# Side-chain replacements in a minibinder against a YjbQ family protein

The starting design is a largely helical minibinder of 94 residues. It rests its third and fourth helices against its target, a YjbQ family protein, and lays its tail along the target's strands. Every structure and binding outcome described here comes from computation, and none from measurement.

Target sequence: MKVYTREIVLSTNKKFQLIDITYEVEKIVEDSGVKNGMVLVFAPHATAAIIANEHESGLMEDIITKIKELTEPGSSKWKHNLIDDNAHAHIGSALIGADRVFPVINGRLVRGTWQNIFLVEMDGPRSRRHVIVTVIGE

Starting design: SLEEMRREAEKEKQRLTQEFARKALAIFAKYGITSAKAFALLGKFARGRDKNALRQLMKLLKALNPKAHQEVKKVLKAYARRFNEVEDSAPYYQ

Modelled complex:
Amino acid sequence: MKVYTREIVLSTNKKFQLIDITYEVEKIVEDSGVKNGMVLVFAPHATAAIIANEHESGLMEDIITKIKELTEPGSSKWKHNLIDDNAHAHIGSALIGADRVFPVINGRLVRGTWQNIFLVEMDGPRSRRHVIVTVIGE
Amino acid sequence: SLEEMRREAEKEKQRLTQEFARKALAIFAKYGITSAKAFALLGKFARGRDKNALRQLMKLLKALNPKAHQEVKKVLKAYARRFNEVEDSAPYYQ
């Protein structure tokens, strides 16, 4: 049983941003030497999230639009905004989820053709966002 | 070493927290805030970064003096940004 962990560190330059990390996750899985198991992709940030969906610019804009509608940035109803200005990002992270798990089969990350992996920034810009990638298996 | 990096980051986070407290005290003086509860809550946050104490303080300030509240909130926002930069500077694993 192998456990292989690496970090992806990236910057964000907008309040809301989707960053495709699929290639980096695939490289980490390849470099791990794990043939059969799983990979955890985790954003250790209460204001960010992880999704798997299509890398198509219109859809990416639609996802951000819907996140804004659901989380209502700046709304006075958000009690957290008494001590910060980012309740929307915390809510978004709680609703979307900070992690995803994918199978590793025959040494490869398993995903659908249209499932790229994204860090979802909701409280940018940030100079250092971390994504922890842990591969576990044989 | 990773332990040294974590210790230095914690020292800097505490320095930033004390800096916030000092600026908040100056704002209290500026607006004549004399509430013993406000001072106690600020002290509790400064010592242990108790977010519940901070929330209670901000609620109290909003009721006591909206202008003081707004100025403390601005300083708090700057503190939070710098705190996050320090938090994110260190690696998460060995």
């Amino acid at each position: 049983m192998k456990v292989y962990t690496r970090e992806i560190v990236l910057s964000t330059n907008k309040k809301f941003q989707l960053i495709d990390i699929t290639y980096e996750v695939e490289k980490i899985v390849e470099d791990s030497g794990v043939k059969n198991g799983m990979v955890l992709v985790f954003a250790p940030h209460a204001t960010a999230a992880i999704i798997a969906n299509e890398h198509e610019s219109g859809l990416m804009e639609d996802i951000i639009t819907k996140i804004k509608e659901l989380t209502e940035p700046g709304s006075s109803k958000w009690k957290h905004n008494l001590i910060d200005d980012n309740a929307h990002a915390h809510i978004g992270s709680a609703l979307i989820g900070a992690d995803r798990v994918f199978p590793v089969i025959n040494g490869r990350l398993v995903r659908g053709t249209w499932q790229n992996i994204f860090l979802v920034e909701m409280d940018g810009p940030r100079s250092r966002r971390h994504v922890i990638v842990t591969v576990i298996g044989e | 070493s990773l332990e040294e990096m974590r210790r230095e980051a914690e020292k800097e986070k505490q320095r930033l927290t004390q800096e916030f407290a000092r600026k908040a005290l100056a704002i209290f003086a500026k607006y004549g805030i004399t509430s013993a509860k406000a001072f106690a809550l600020l002290g509790k946050f400064a010592r242990g970064r108790d977010k519940n104490a901070l929330r209670q303080l901000m609620k109290l300030l909003k009721a006591l003096n909206p202008k003081a509240h707004q100025e403390v909130k601005k300083v708090l926002k700057a503190y939070a940004r710098r705190f996050n930069e320090v938090e994110d500077s260190a690696p998460y694993y060995q």

The binder meets two patches. At the first, a helix and loop spanning target K79 to D85, binder L54, R55, M58 and L76 gather around target I83, with R55 and M58 also covering L82. Binder K73 hydrogen bonds to the backbone of target N81, and binder K77 forms a salt bridge with target D85. At the second patch, the backbone of binder D88 hydrogen bonds to target R128 and H130, while binder Y92 and Y93 lie on the strands.

Each candidate is built from the best design so far, the incumbent, and compared with it. All replacements are in the binder.

1. Y93, in the binder's tail, lies against target T5 and R6. What does Y93V do, trading its ring for a small branched side chain? Prediction: the candidate comes out ahead and becomes the incumbent. V93 keeps both contacts, also touches target E7, and makes a backbone hydrogen bond to it, although binder M58 loses contact with target I83. Valine favors an extended backbone, which may help the tail line up with the target's strand.

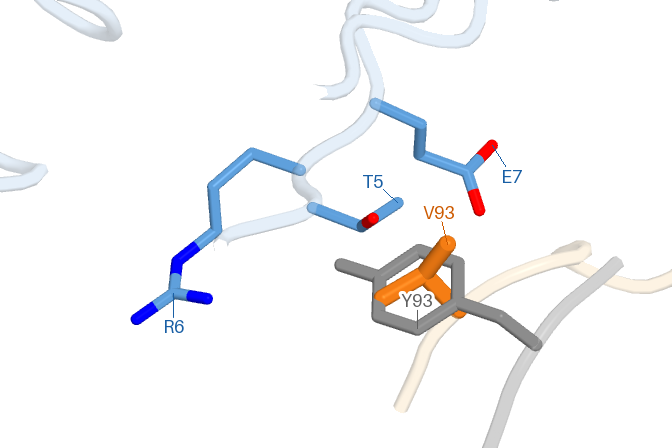
Y93V beside target T5, R6 and E7, with the old side chain in gray, the new one in orange and target residues in blue. Only one of the repeated predictions is pictured each time, with dashes for its possible hydrogen bonds; the discussion ignores those that don't recur across predictions.

2. L76, in the binder's fourth helix, touches target I83. How does the design fare with the larger, aromatic side chain of L76Y? Prediction: it comes out ahead, and Y76 is carried forward. The tyrosine reaches target D84 as well as I83. Binder M58 regains target I83, binder H69 hydrogen bonds to the backbone of target L82, and binder K73 leans on that leucine. Meanwhile binder K51 loses its packing against target I83, and binder N84 and D88 lose their contacts with target R126. A ring bearing a polar group probably suits this boundary between a hydrophobic residue and an acidic one.

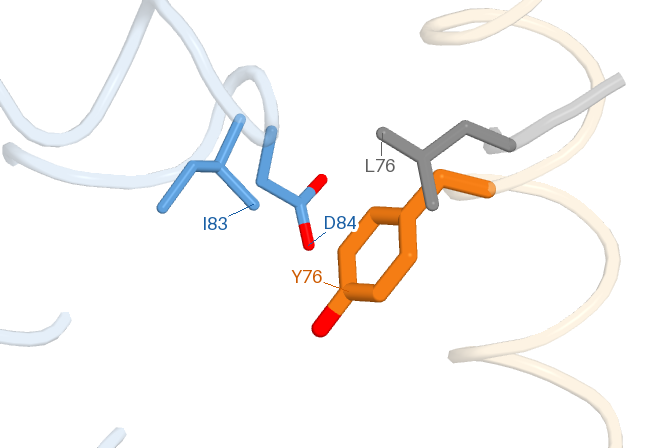
L76Y with target I83 and D84.

3. R55, in the binder's third helix, lies across target K79, L82 and I83 and hydrogen bonds to the K79 backbone. What follows from R55F, which removes the charge? Prediction: this candidate finishes ahead and takes over as incumbent. F55 covers the same residues without the hydrogen bond, and binder K73 gains a salt bridge with target D85. The likely lesson is that a surface made of leucine, isoleucine and the carbon chain of a lysine gains more from nonpolar cover than from that bond.

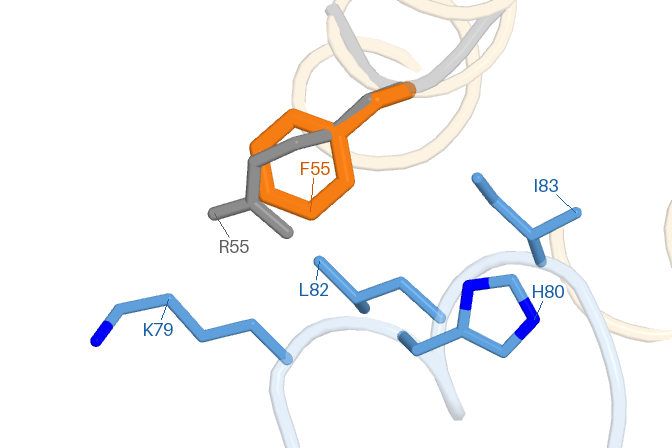
R55F among target K79, H80, L82 and I83.

4. Binder F55 now covers target K79, L82 and I83, while binder K59, a turn along the helix, only grazes L82. Where do F55L and K59V together leave the design? Prediction: about level with the incumbent, which stays. L55 holds target L82 and I83 but gives up K79, and V59 remains marginal. This suggests that covering the two hydrophobic residues is the main job of position 55, though the paired replacements could mask each other's effects.

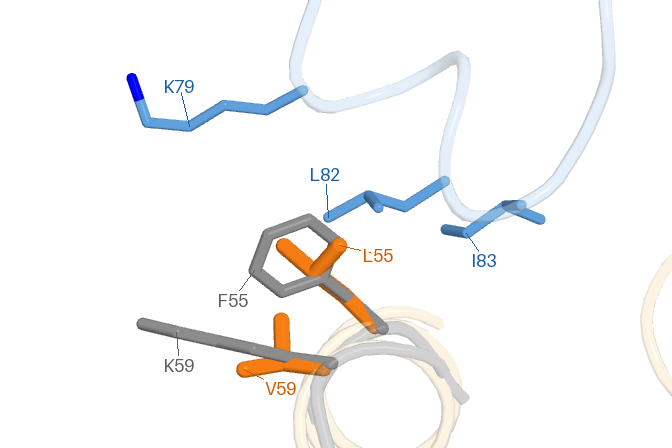
F55L and K59V with target K79, L82 and I83.

5. Binder K51, in the third helix, scarcely reaches target I83, and binder A90, in the tail, just brushes target H130. What happens with K51M and A90V? Prediction: the pair comes out ahead, and both replacements are kept. M51 and V90 touch those same residues just as lightly, so the contacts do not explain the gain. Both positions become more hydrophobic, but neither replacement can be credited alone.

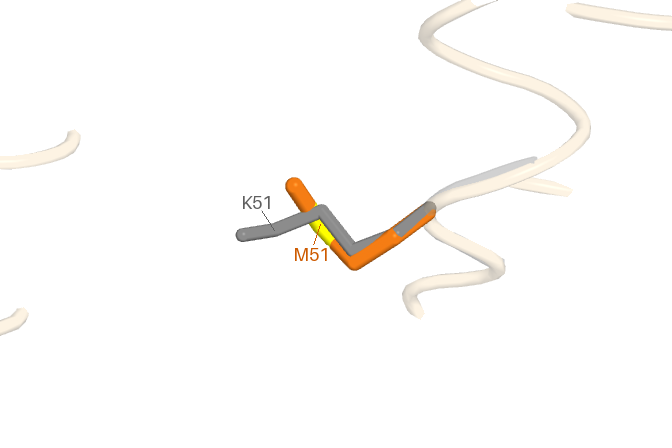
K51M, with no target residue near enough to be drawn.

6. Y92, in the binder's tail, nestles against target P44, H130 and I132, and its backbone hydrogen bonds to target E7. How does the small, polar threonine of Y92T compare? Prediction: the candidate falls behind, so Y92 stays. T92 keeps the backbone bond and the I132 contact and adds a hydrogen bond to E7, but it no longer reaches P44 or H130. Aromatic rings pack well against proline and histidine, and the added bond apparently cannot make up for that loss.

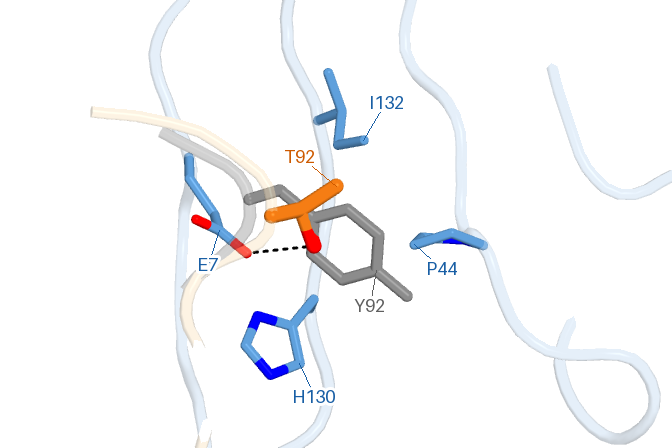
Y92T with target E7, P44, H130 and I132.

7. In the incumbent, K73 of the fourth helix runs along target I83 and D84, hydrogen bonds to the N81 backbone and pairs with the charge of D85. What is the effect of K73Y? Prediction: it comes out behind and is set aside. Y73 lies against target L82, I83 and D84 and bonds to the D84 backbone, while binder K62 and H69 gain packing against L82. The salt bridge and the bond to N81 are gone, however. Beside an acidic loop, a flexible, positively charged side chain seems to be worth more than extra packing.

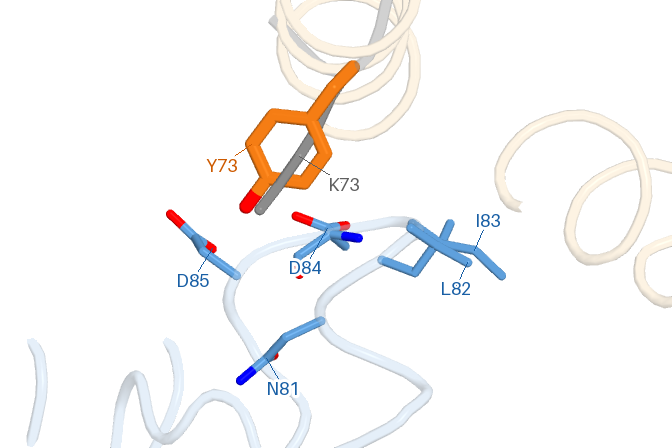
K73Y alongside target N81, L82, I83, D84 and D85.

8. Binder R81, farther along the fourth helix, makes only glancing contact with target P125. Does shortening it through R81V change the picture? Prediction: candidate and incumbent come out about even, and R81 is retained. V81 has no lasting contact with the target, which suggests that the arginine's light touch contributes little.

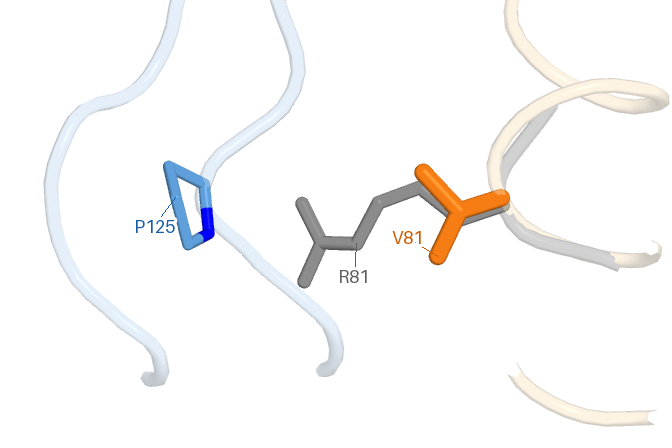
R81V near target P125.

9. Binder E85, also in the fourth helix, has no consistent partner on the target. What comes of placing a bulky ring there with E85W? Prediction: essentially a tie, so the incumbent stands. W85 forms a hydrogen bond to target S127. A bond at the rim of an interface may do little more than replace one to water, which could be why this new contact brings no clear gain.

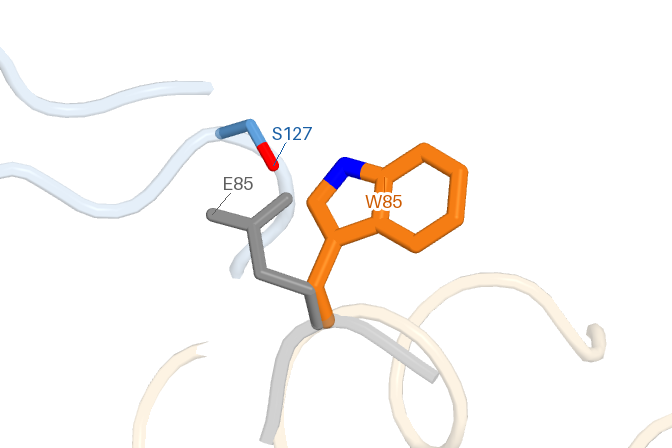
E85W with target S127.

10. A26 sits in the binder's first helix and does not engage the target. How does the design respond to the added charge of A26K? Prediction: it comes out neither ahead nor behind, and the replacement is not kept. K26 finds no partner on the target either, so the position presumably has little bearing on the interface.

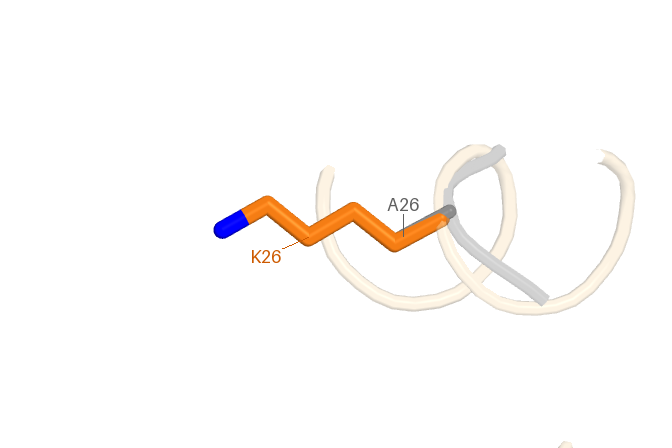
A26K, with no target residue close enough to appear.

11. Binder Y92 holds its ring against target P44, H130 and I132 and its backbone against E7. What if Y92E puts an acidic side chain there? Prediction: the candidate lands behind the incumbent and is dropped. E92 preserves the backbone hydrogen bond and still touches H130 and I132, but loses P44. As with threonine, the missing ring is a plausible cause, and a negative charge near target E7 may add to the cost.

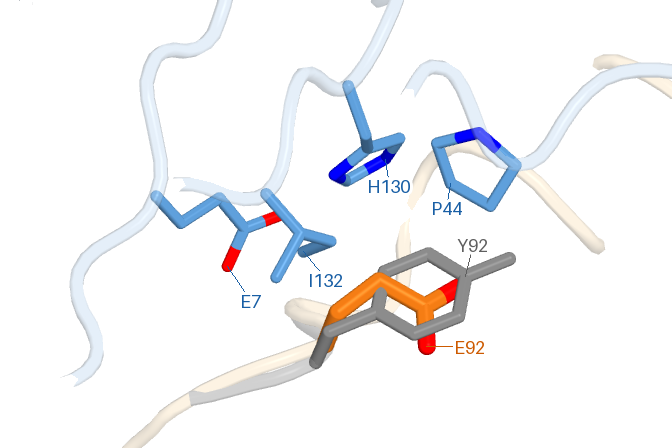
Y92E among target E7, P44, H130 and I132.

12. Binder K73 engages target N81, I83, D84 and D85, while binder Y92 engages target E7, P44, H130 and I132. How do K73N and Y92V fare together? Prediction: they come out far behind, and neither is carried forward. N73 hydrogen bonds to the backbone of target L82 and I83 but has no salt bridge. V92 retains E7, H130 and I132 but loses P44. Binder K62 and H69 gain packing against target L82. Weakening both patches at once could account for the large drop, though the share of each replacement is unknown.

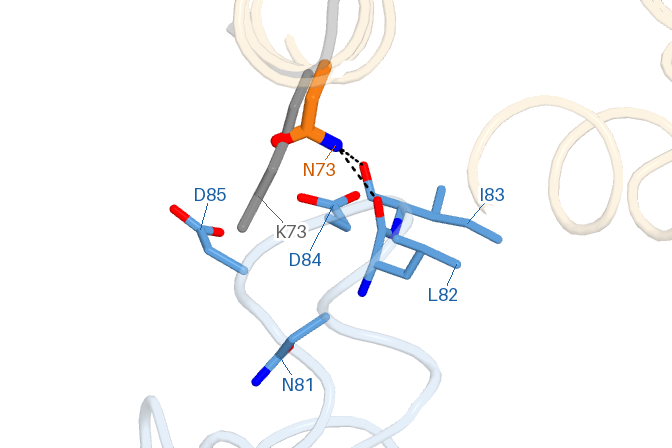
K73N with target N81, L82, I83, D84 and D85.

13. Binder L54, in the third helix, presses on target I83, and binder H69, in the fourth, hydrogen bonds to the backbone of target L82. What is the result of L54M with H69N? Prediction: this pair ends up behind, leaving the incumbent in place. M54 hardly meets I83, and N69 has no stable target contact. Binder M51 now packs against I83, binder K73 gains a bond to the target D84 backbone but loses its salt bridge with D85, and binder K77 comes away from D84. The fit around this loop appears to be disturbed, and either replacement or both could be responsible.

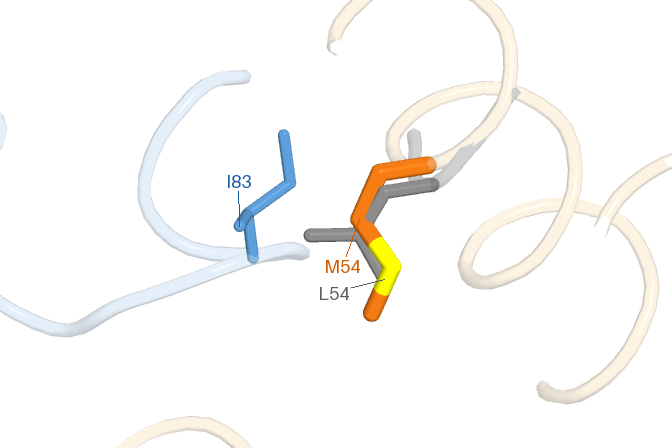
L54M next to target I83.

14. Binder Y76 rests against target I83 and D84. Where does Y76H, with its smaller ring, place the design? Prediction: roughly level, and Y76 remains. H76 exchanges the tyrosine's packing for a hydrogen bond to the backbone of target I83. One interaction may offset the other, in keeping with the idea that this spot suits a ring with some polar character.

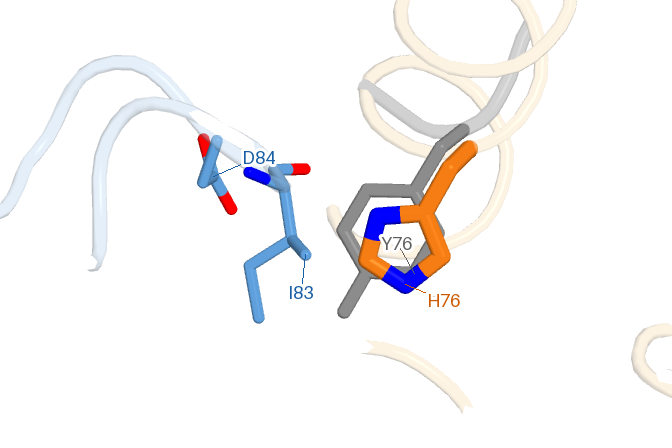
Y76H beside target I83 and D84.

15. R22, in the binder's first helix, makes no sustained contact with the target. Does exchanging one positive side chain for another, as R22K does, matter? Prediction: the standing is about unchanged, and the incumbent keeps R22. K22 is likewise without a target partner, and with the charge preserved there is probably little for the interface to register.

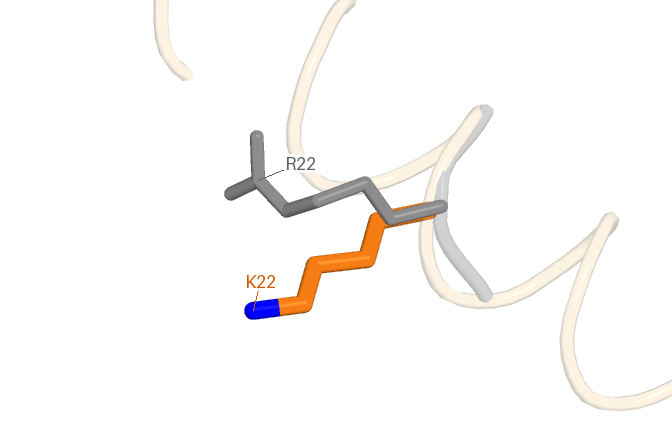
R22K, with no target residue within drawing range.

16. Binder K77, in the fourth helix, lies along target D84 and D85 and forms a salt bridge with the latter. What does the aromatic replacement K77F bring? Prediction: the candidate comes out behind, and K77 stays. F77 touches only D85 and cannot pair with its charge. A nonpolar ring is likely a poor partner for these aspartates.

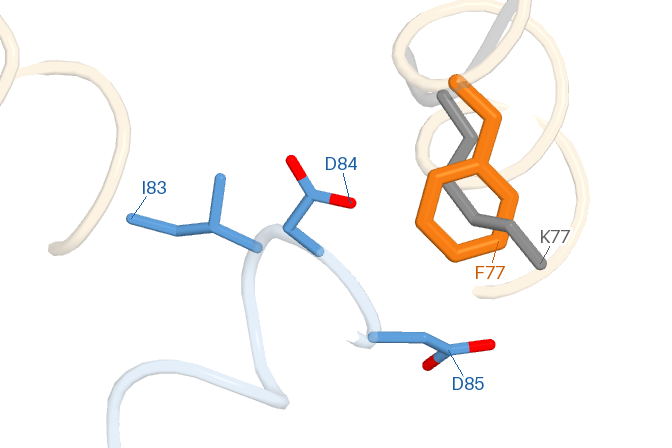
K77F with target I83, D84 and D85.

The best design overall is candidate 5, which carries K51M, R55F, L76Y, A90V and Y93V. It comes out far ahead of the starting design in the prediction, and its interface is modelled with confidence.

Final design: SLEEMRREAEKEKQRLTQEFARKALAIFAKYGITSAKAFALLGKFARGRDMNALFQLMKLLKALNPKAHQEVKKVYKAYARRFNEVEDSVPYVQ

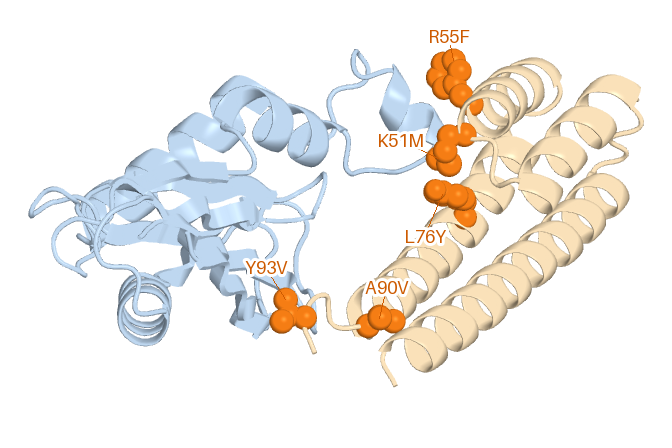
The whole final complex, with the target in pale blue, the binder in pale orange and the side chains that differ from the start as orange spheres.

The predictions favor a binder that surrounds target L82 and I83 with hydrophobic side chains and meets the adjacent D84 and D85 with positive ones. Binder L54, F55 and M58 supply the nonpolar cover, and leucine appears tolerable at 55. Position 76 does well with a polar ring, either tyrosine or histidine. Lysines at 73 and 77 supply the salt bridges, and L54 and H69 are best left as they are, since they were only changed together and that candidate falls behind.

On the target's strands, the predictions favor backbone hydrogen bonds from binder positions 88, 92 and 93, with a tyrosine at 92 that reaches target P44 and a valine at 93. M51 and V90 are favored as a pair for reasons the contacts leave open, while the replacements tried at binder positions 22, 26, 81 and 85 make little difference. The changes to avoid are removing the ring at 92 and removing the charge at 73 or 77, even where the substitute offers a new hydrogen bond or more packing.